The target is a CMP/dCMP-type deaminase domain-containing protein.

Target sequence: MSEHSRYISRTVELANRAMESGNHPFGALLVHNGKVLLEAENTIISENDATRHAELNLVSHASHQLAPDILRECTLYTSTEPCAMCAGAIYWAGIRKVVYGGSAEVLSQIAGPGIGISGQEVFSTCHQSVELIGPVAEELCSEVHLRYWPHPS

Starting minibinder sequence: GSRLYTLDYDGENVLSVKVYVMRMDDGKIYGFVTVTLDGSMSKDDKRDLAKDVADFVEDELGIDFNYIYVMVKNANDPRDRARFPIERQ

Computed backbone of the complex, before any changes:
């Protein structure tokens, strides 16, 4: 099992915790020099705030606690491909390497359409490149979404 | 388990058929199919195509899916898309 798969598996555990807490099933974590520095979950429902995606919570907390040069050395792992909002937040935080579990494409088939423009498209147009790696362990990441979202009709 | 297949589907205006096959821990098998068209099609015609493609995917891969989700999209207009759940078993 690759190092990426191990961290992605942890983000899925965080996604499950978010779901068990009544939130949307998304988890993310930040790694520096082989160590998990911060973890985050979706808190949209519990905080009554539509912007409280796992990645946004993560980079907001990380920006408060970590120096910019440390953030640049971090890898962000997330259970599902970041949406356009989170891609922008990740970029502004100075993070330049992102690994995701489940694709936005598969999620859109399970849960319905998102914002439209993908996080990958946002990253592809940035002035500084962002390395986006995925999908990683997509079946594991998709399982939580299949349990949470109502089947389309 | 889980991998992407690109299949040759012989259909009018069909540019590609791609299938993610995912085998879950509980033994259920899901197919996430994307059908890309060269042009527009009514929602009813998209639904009929999705059903035909789901059958084709099952036959071509020799897999007994529990669920197949089919996205039918238009290469010329990214907003022209519809998704159809096709329960198999």
């Amino acid at each position: 099992m690759s190092e990426h798969s191990r961290y992605i598996s942890r983000t899925v555990e965080l996604a499950n915790r978010a779901m068990e807490s009544g939130n949307h099933p998304f988890g993310a974590l930040l790694v520096h020099n082989g160590k998990v520095l911060l973890e985050a979950e979706n808190t949209i429902i519990s905080e009554n705030d539509a912007t409280r995606h796992a990645e946004l919570n993560l980079v907001s907390h990380a920006s408060h606690q970590l120096a910019p040069d440390i953030l640049r050395e971090c890898t962000l792992y997330t259970s599902t491909e970041p949406c356009a909002m989170c891609a922008g937040a990740i970029y502004w935080a100075g993070i330049r390497k992102v690994v995701y579990g489940g694709s936005a494409e598969v999620l859109s088939q399970i849960a319905g359409p998102g914002i439209g423009i993908s996080g990958q498209e946002v990253f592809s147009t940035c002035h500084q490149s962002v390395e986006l790696i995925g999908p990683v362990a997509e079946e594991l990441c998709s399982e939580v979404h299949l349990r949470y979202w109502p089947h389309p009709s | 388990g889980s991998r992407l297949y690109t299949l040759d589907y012989d259909g009018e205006n069909v540019l590609s058929v791609k299938v993610y096959v995912m085998r879950m821990d509980d033994g259920k098998i899901y197919g996430f199919v994307t059908v890309t068209l060269d042009g527009s099609m009514s929602k009813d015609d998209k639904r009929d195509l999705a059903k035909d493609v789901a059958d084709f995917v099952e036959d071509e891969l020799g897999i007994d899916f529990n669920y197949i989700y089919v996205m039918v999209k238009n290469a010329n207009d990214p907003r022209d898309r519809a998704r159809f759940p096709i329960e198999r078993q």

All structures here are computed, and every effect on binding is a model's judgment of a predicted interface, not a measurement.

## Variant 1: Y20->L

The binder's Y20, on strand 2, only grazes the target's V106 and E138. Does Y20->L matter?

It is expected to help, and this variant becomes the baseline, the design on which further changes are made. Leucine brushes the same residues just as lightly, so the contacts do not explain the gain.

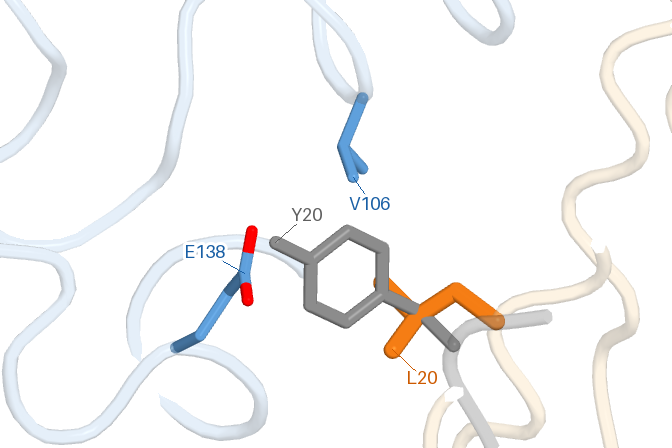
Y20->L beside target V106 and E138, with the old side chain gray, the new one orange and target residues blue. Throughout, dashed lines are the polar contacts of just the one model drawn; only those that persist from model to model count as bonds in the text.

## Variant 2: F32->N

On binder strand 3, F32 rests against the target's V106, Q109 and I110. What does F32->N do?

Predicted affinity is far lower, and F32 stays. The model finds no reliable placement for the binder, probably because a small polar amide cannot replace a ring on this largely nonpolar patch.

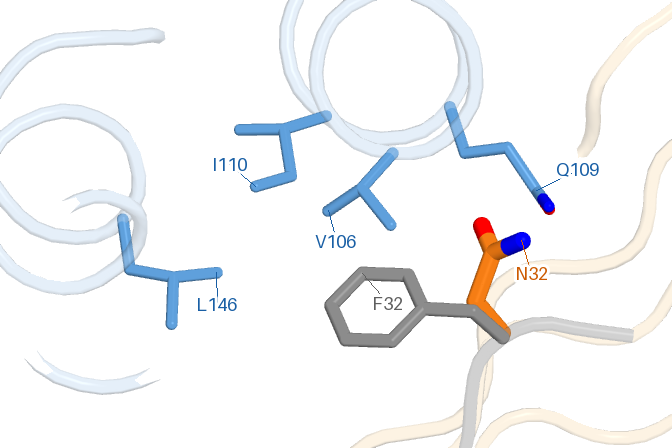
F32->N laid onto the baseline's pose, with target V106, Q109, I110 and L146.

## Variant 3: M71->T

M71, on binder strand 4, lies against the target's Q109. How does M71->T fare?

The change is expected to hurt and is dropped. Threonine hardly reaches Q109, although the backbone of binder V33 gains a hydrogen bond to it. The shorter side chain likely gives up useful packing.

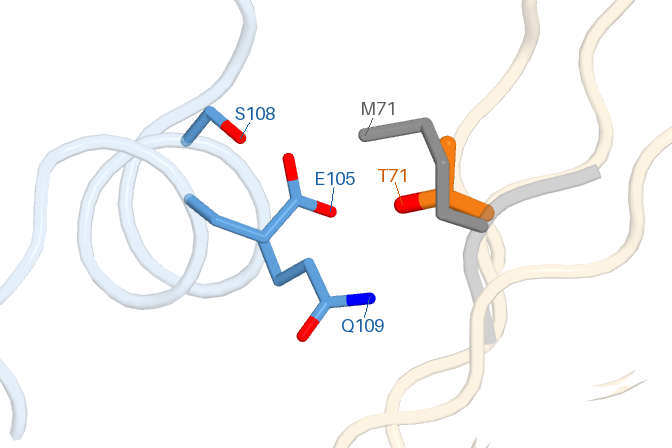
M71->T with target E105, S108 and Q109.

## Variant 4: Y69->N and R83->F

The binder's Y69 (strand 4) touches target Q109, I110, L146 and P152, while its R83 (strand 5) touches target Q109 and G112. What follows from Y69->N with R83->F?

The pair is predicted to diminish binding greatly, and neither is kept. No trustworthy complex emerges. Losing tyrosine's broad contact is a plausible cause, but this variant cannot separate the two changes.

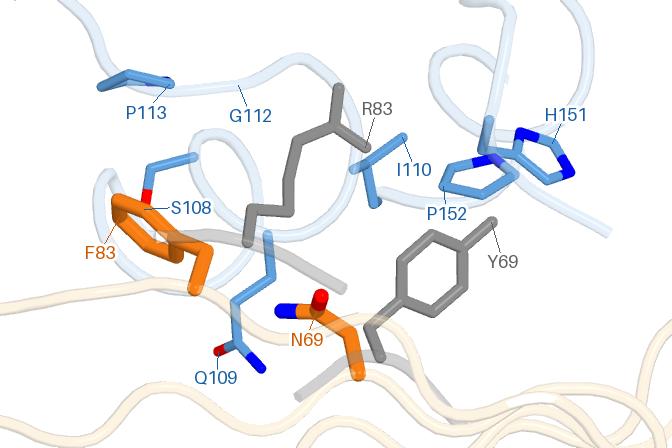
Y69->N and R83->F with target residues including Q109, I110, G112 and P152.

## Variant 5: L4->R

L4, on binder strand 1, has no lasting contact with the target. What comes of L4->R?

Predicted affinity is higher, and R4 joins the baseline. It forms a salt bridge with target E138, which binder S2 and L20 now also engage. A long, positive side chain seems to suit this acidic spot.

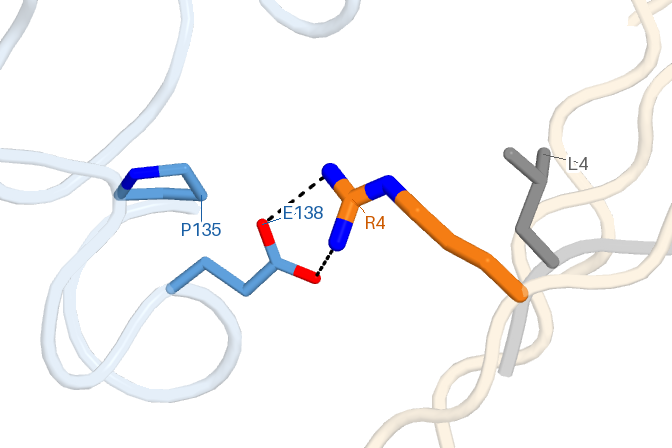
L4->R with target P135 and E138.

## Variant 6: F32->D

The binder's F32 still covers target V106, Q109 and I110. What happens with F32->D?

This is expected to hurt badly, so the baseline stands. As with asparagine, the binder cannot be placed with confidence. The ring's packing is presumably lost again, and burying a charge would add to the cost.

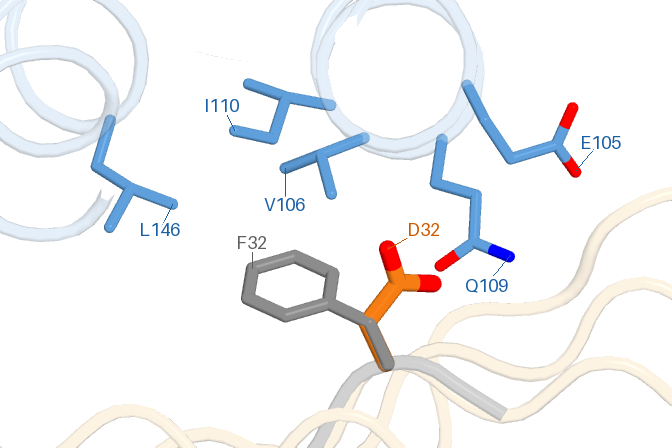
F32->D laid onto the baseline's pose, with target E105, V106, Q109, I110 and L146.

## Variant 7: T34->Y

T34, on binder strand 3, hydrogen-bonds to the target's Q109. Does T34->Y shift the balance?

Predicted affinity is about the same, and T34 remains. Tyrosine leans on target E105 and Q109. Among other shifts, binder K73 gains a salt bridge to E105, while binder Y69 loses its hydrogen bond to target H151. Gains and losses may cancel.

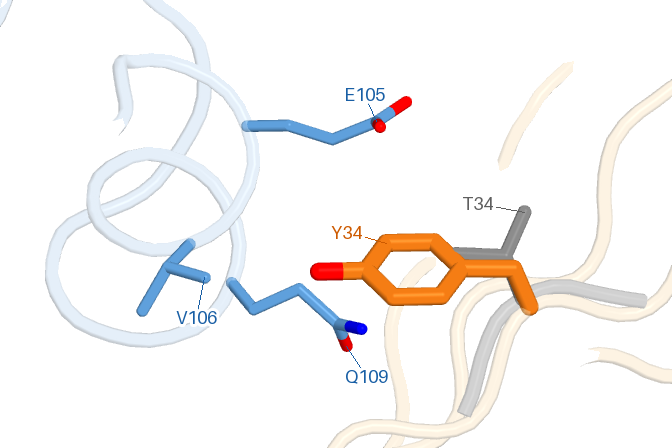
T34->Y with target E105, V106 and Q109.

## Variant 8: R83->H

The binder's R83 lies along target Q109 and G112 and hydrogen-bonds to the Q109 backbone. What is the effect of R83->H?

It is predicted to diminish binding and is set aside. Histidine touches target S108 and Q109 without the backbone bond, and binder T34 loses its bond to Q109. Arginine's reach probably matters here.

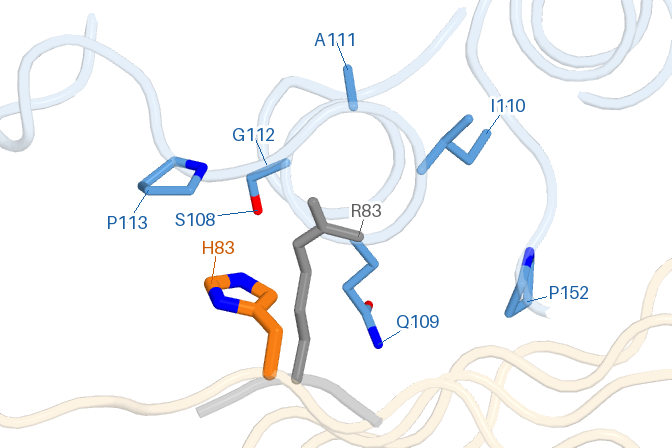
R83->H with target S108 through P113, and P152.

## Variant 9: D25->S and P85->R

D25, in a binder loop, makes no consistent contact, and P85, on binder strand 5, touches target P152. How do D25->S and P85->R fare together?

They are predicted to boost binding greatly, and both enter the baseline. S25 hydrogen-bonds to target E143 through backbone and side chain. R85 hydrogen-bonds to target H151 and rests against it and P152. Removing a negative charge near E143 may help, as may arginine's added contact, but neither change can be credited alone.

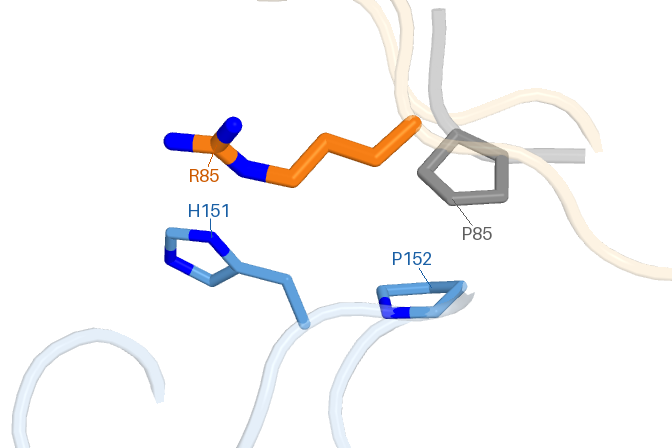
P85->R with target H151 and P152.

## Variant 10: T34->M

In this baseline, binder T34 hydrogen-bonds to target E105. What does T34->M bring?

Predicted binding is essentially unchanged, so threonine stays. Methionine trades the hydrogen bond for packing against E105. Together with the tyrosine result, this suggests a tolerant position.

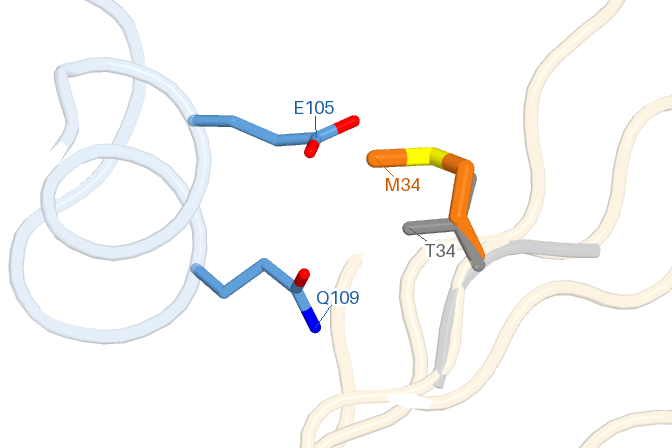
T34->M with target E105 and Q109.

## Variant 11: M24->S and M71->F

Binder M24, on strand 2, spans target E139, E143 and L146, and binder M71 meets target Q109. What if M24->S accompanies M71->F?

Predicted affinity is much lower, and both methionines stay. S24 touches only E143, while F71 contacts target E105 and Q109. Binder M22 also loses target V106 and E138. Thinner packing along strand 2 is a likely cause, though F71 may share the blame.

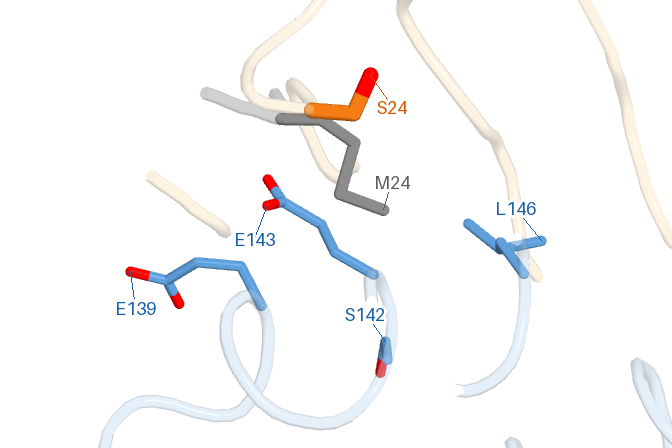
M24->S with target E139, S142, E143 and L146.

## Variant 12: M22->I and S25->G

Binder M22, on strand 2, sits among target V106, E138, E139 and S142, and binder S25 bonds to target E143. Where do M22->I and S25->G lead?

The pair is expected to hurt and is not retained. Isoleucine keeps only E138 and E139, and glycine has no stable contact. Either loss could account for the decline.

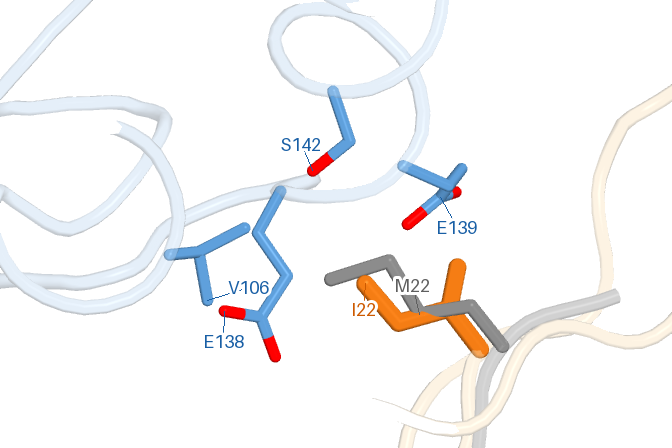
M22->I with target V106, E138, E139 and S142.

## Variant 13: R23->K

R23, on binder strand 2, just brushes target E139. Does R23->K make a difference?

Predicted affinity holds about level, and R23 remains. Lysine keeps the charge and the same faint contact, so the interface probably has little to respond to.

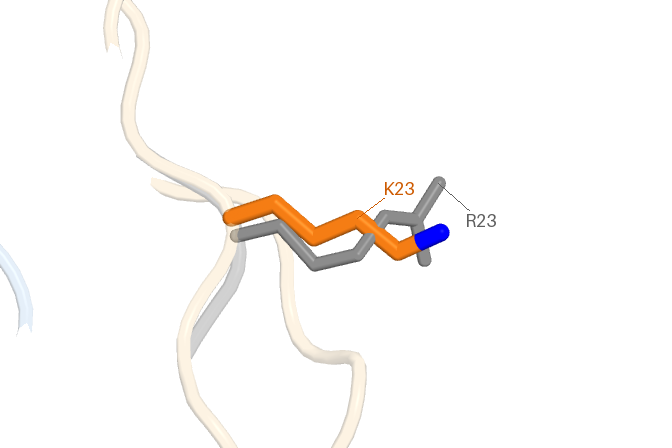
R23->K, with no target residue near enough to draw.

## Variant 14: V33->Y and Y69->L

The backbone of binder V33, on strand 3, bonds to target Q109, while binder Y69 contacts target Q109, I110, L146 and P152. What results from V33->Y with Y69->L?

Predicted affinity is lower, and the baseline stands. Y33 preserves the backbone bond, but L69 reaches only I110 and P152. Binder Y67 picks up target L146 and H151, apparently without making up the difference. Leucine's smaller footprint is the likelier cause, though it is not isolated.

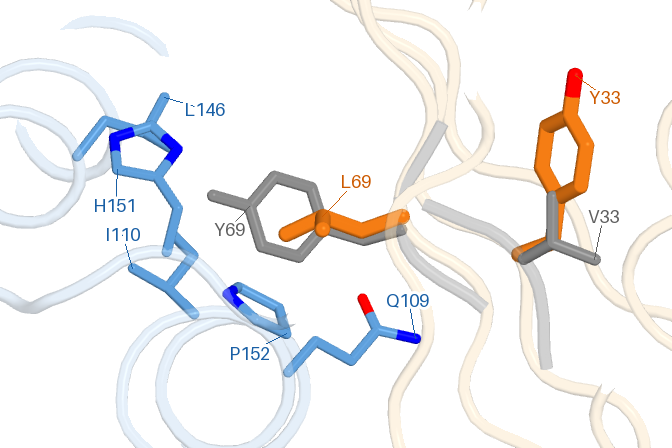
V33->Y and Y69->L with target Q109, I110, L146, H151 and P152.

## Variant 15: R23->A and R83->K

Binder R23 skims target E139. Binder R83 now bonds to the backbone of target Q109, I110 and A111 and lies against Q109, G112 and P152. How does the design respond to R23->A with R83->K?

Together they are predicted to diminish binding, and both arginines stay. A23 still skims E139. K83 keeps the packing but bonds only to I110, which suggests that lysine's amine cannot match arginine's broad guanidinium group. A cost from A23 cannot be excluded.

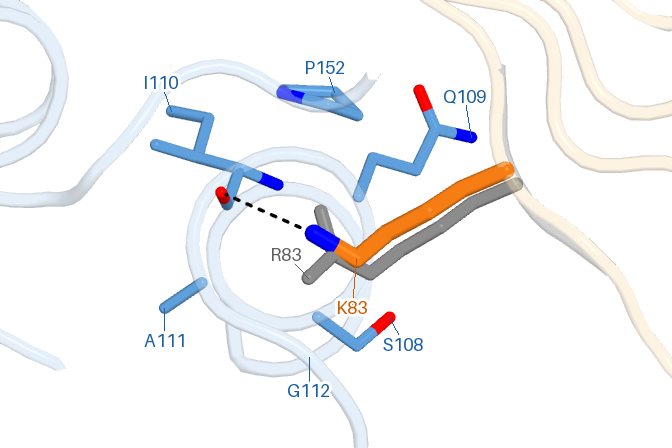
R83->K with target S108 through G112, and P152.

## Variant 16: M24->R and R85->H

Binder M24 rests on target E139, E143 and L146, while binder R85 bonds to target H151 and touches it and P152. What do M24->R and R85->H do?

They are expected to hurt severely and are dropped. R24 loses methionine's packing and lands near the target's R147, where like charges probably repel. H85 keeps its packing but lacks the hydrogen bond, so both changes may contribute.

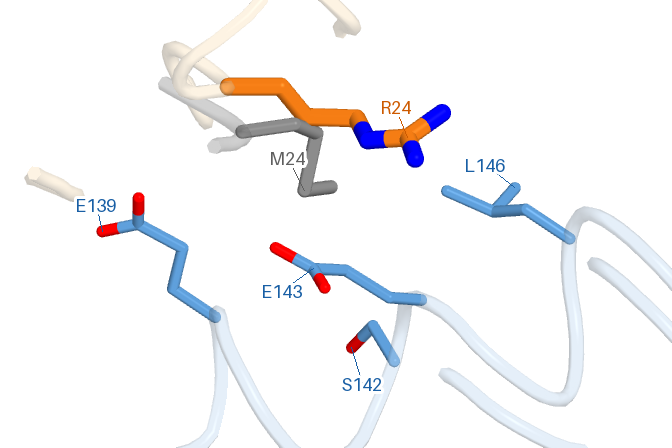
M24->R with target E139, S142, E143 and L146.

## Variant 17: R83->F

Binder R83 hydrogen-bonds to the target backbone from Q109 to A111. What does R83->F do by itself?

Predicted affinity is lower, and R83 stays. The ring contacts target S108, Q109 and P113 but cannot donate hydrogen bonds, which likely explains the loss. The steeper fall in variant 4 hints that Y69->N carries its own cost, though the baseline differs.

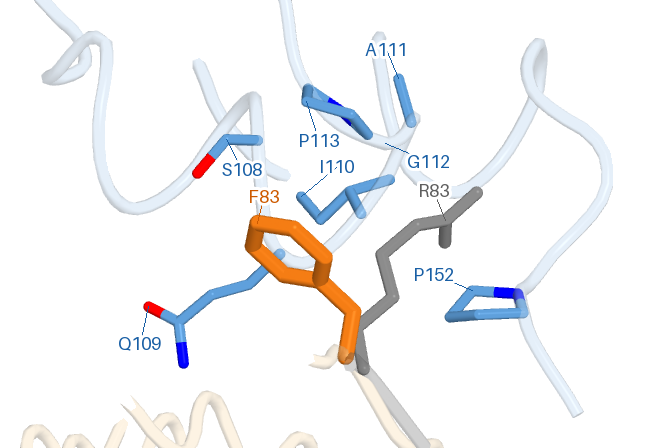
R83->F with target S108 through P113, and P152.

## Variant 18: R83->L

Besides bonding to the target's backbone, binder R83 presses against target Q109, G112 and P152. How does R83->L compare?

It is predicted to diminish binding sharply and is not kept. Leucine touches Q109 and P152 with no backbone bonds. Binder Y69 also loses target Q109 and I110, and binder R85 loses its bond to target H151. This wider loosening may explain the size of the drop.

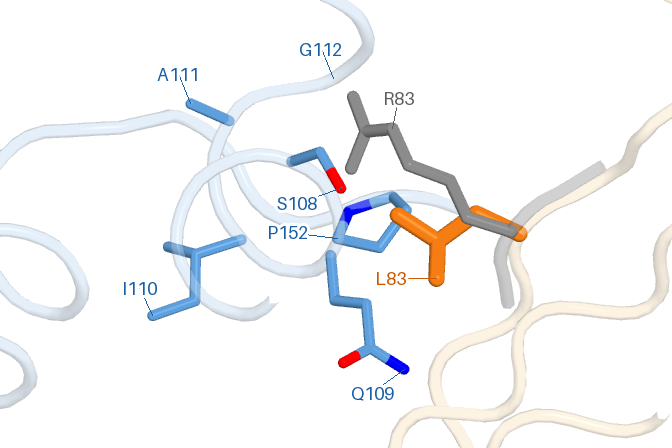
R83->L with target S108 through G112, and P152.

## What the predictions favor

The best design overall is variant 9, which carries Y20->L, L4->R, D25->S and P85->R. Its modelled interface is confident, and its predicted affinity is far higher than the starting design's.

Final sequence: GSRRYTLDYDGENVLSVKVLVMRMSDGKIYGFVTVTLDGSMSKDDKRDLAKDVADFVEDELGIDFNYIYVMVKNANDPRDRARFRIERQ

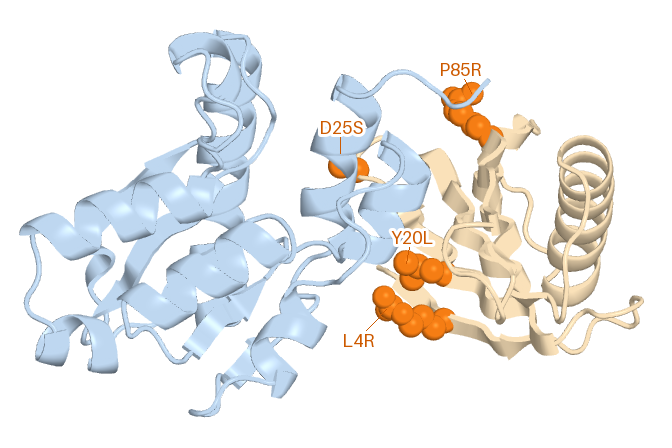
The final complex, with the target pale blue, the binder pale orange and side chains that differ from the start as orange spheres.

The predictions favor large, mostly nonpolar side chains over the target's V106, Q109, I110 and L146. On the binder, that means an aromatic ring at 32, methionine at 71 and, judging from paired changes, tyrosine at 69 and methionines at 22 and 24.

Around this core, they favor well-matched polar groups on the binder: arginine at 83 for the target backbone from Q109 to A111, and arginine at 4 for target E138. Serine at 25 and arginine at 85, favored as a pair, engage target E143 and H151. Binder position 34 tolerates larger residues, and 23 accepts lysine.

The binder changes to avoid are small polar or acidic residues at 32, shorter side chains across the core, and histidine, phenylalanine, leucine or probably even lysine at 83. A positive charge at 24, close to the target's R147, also looks unfavorable.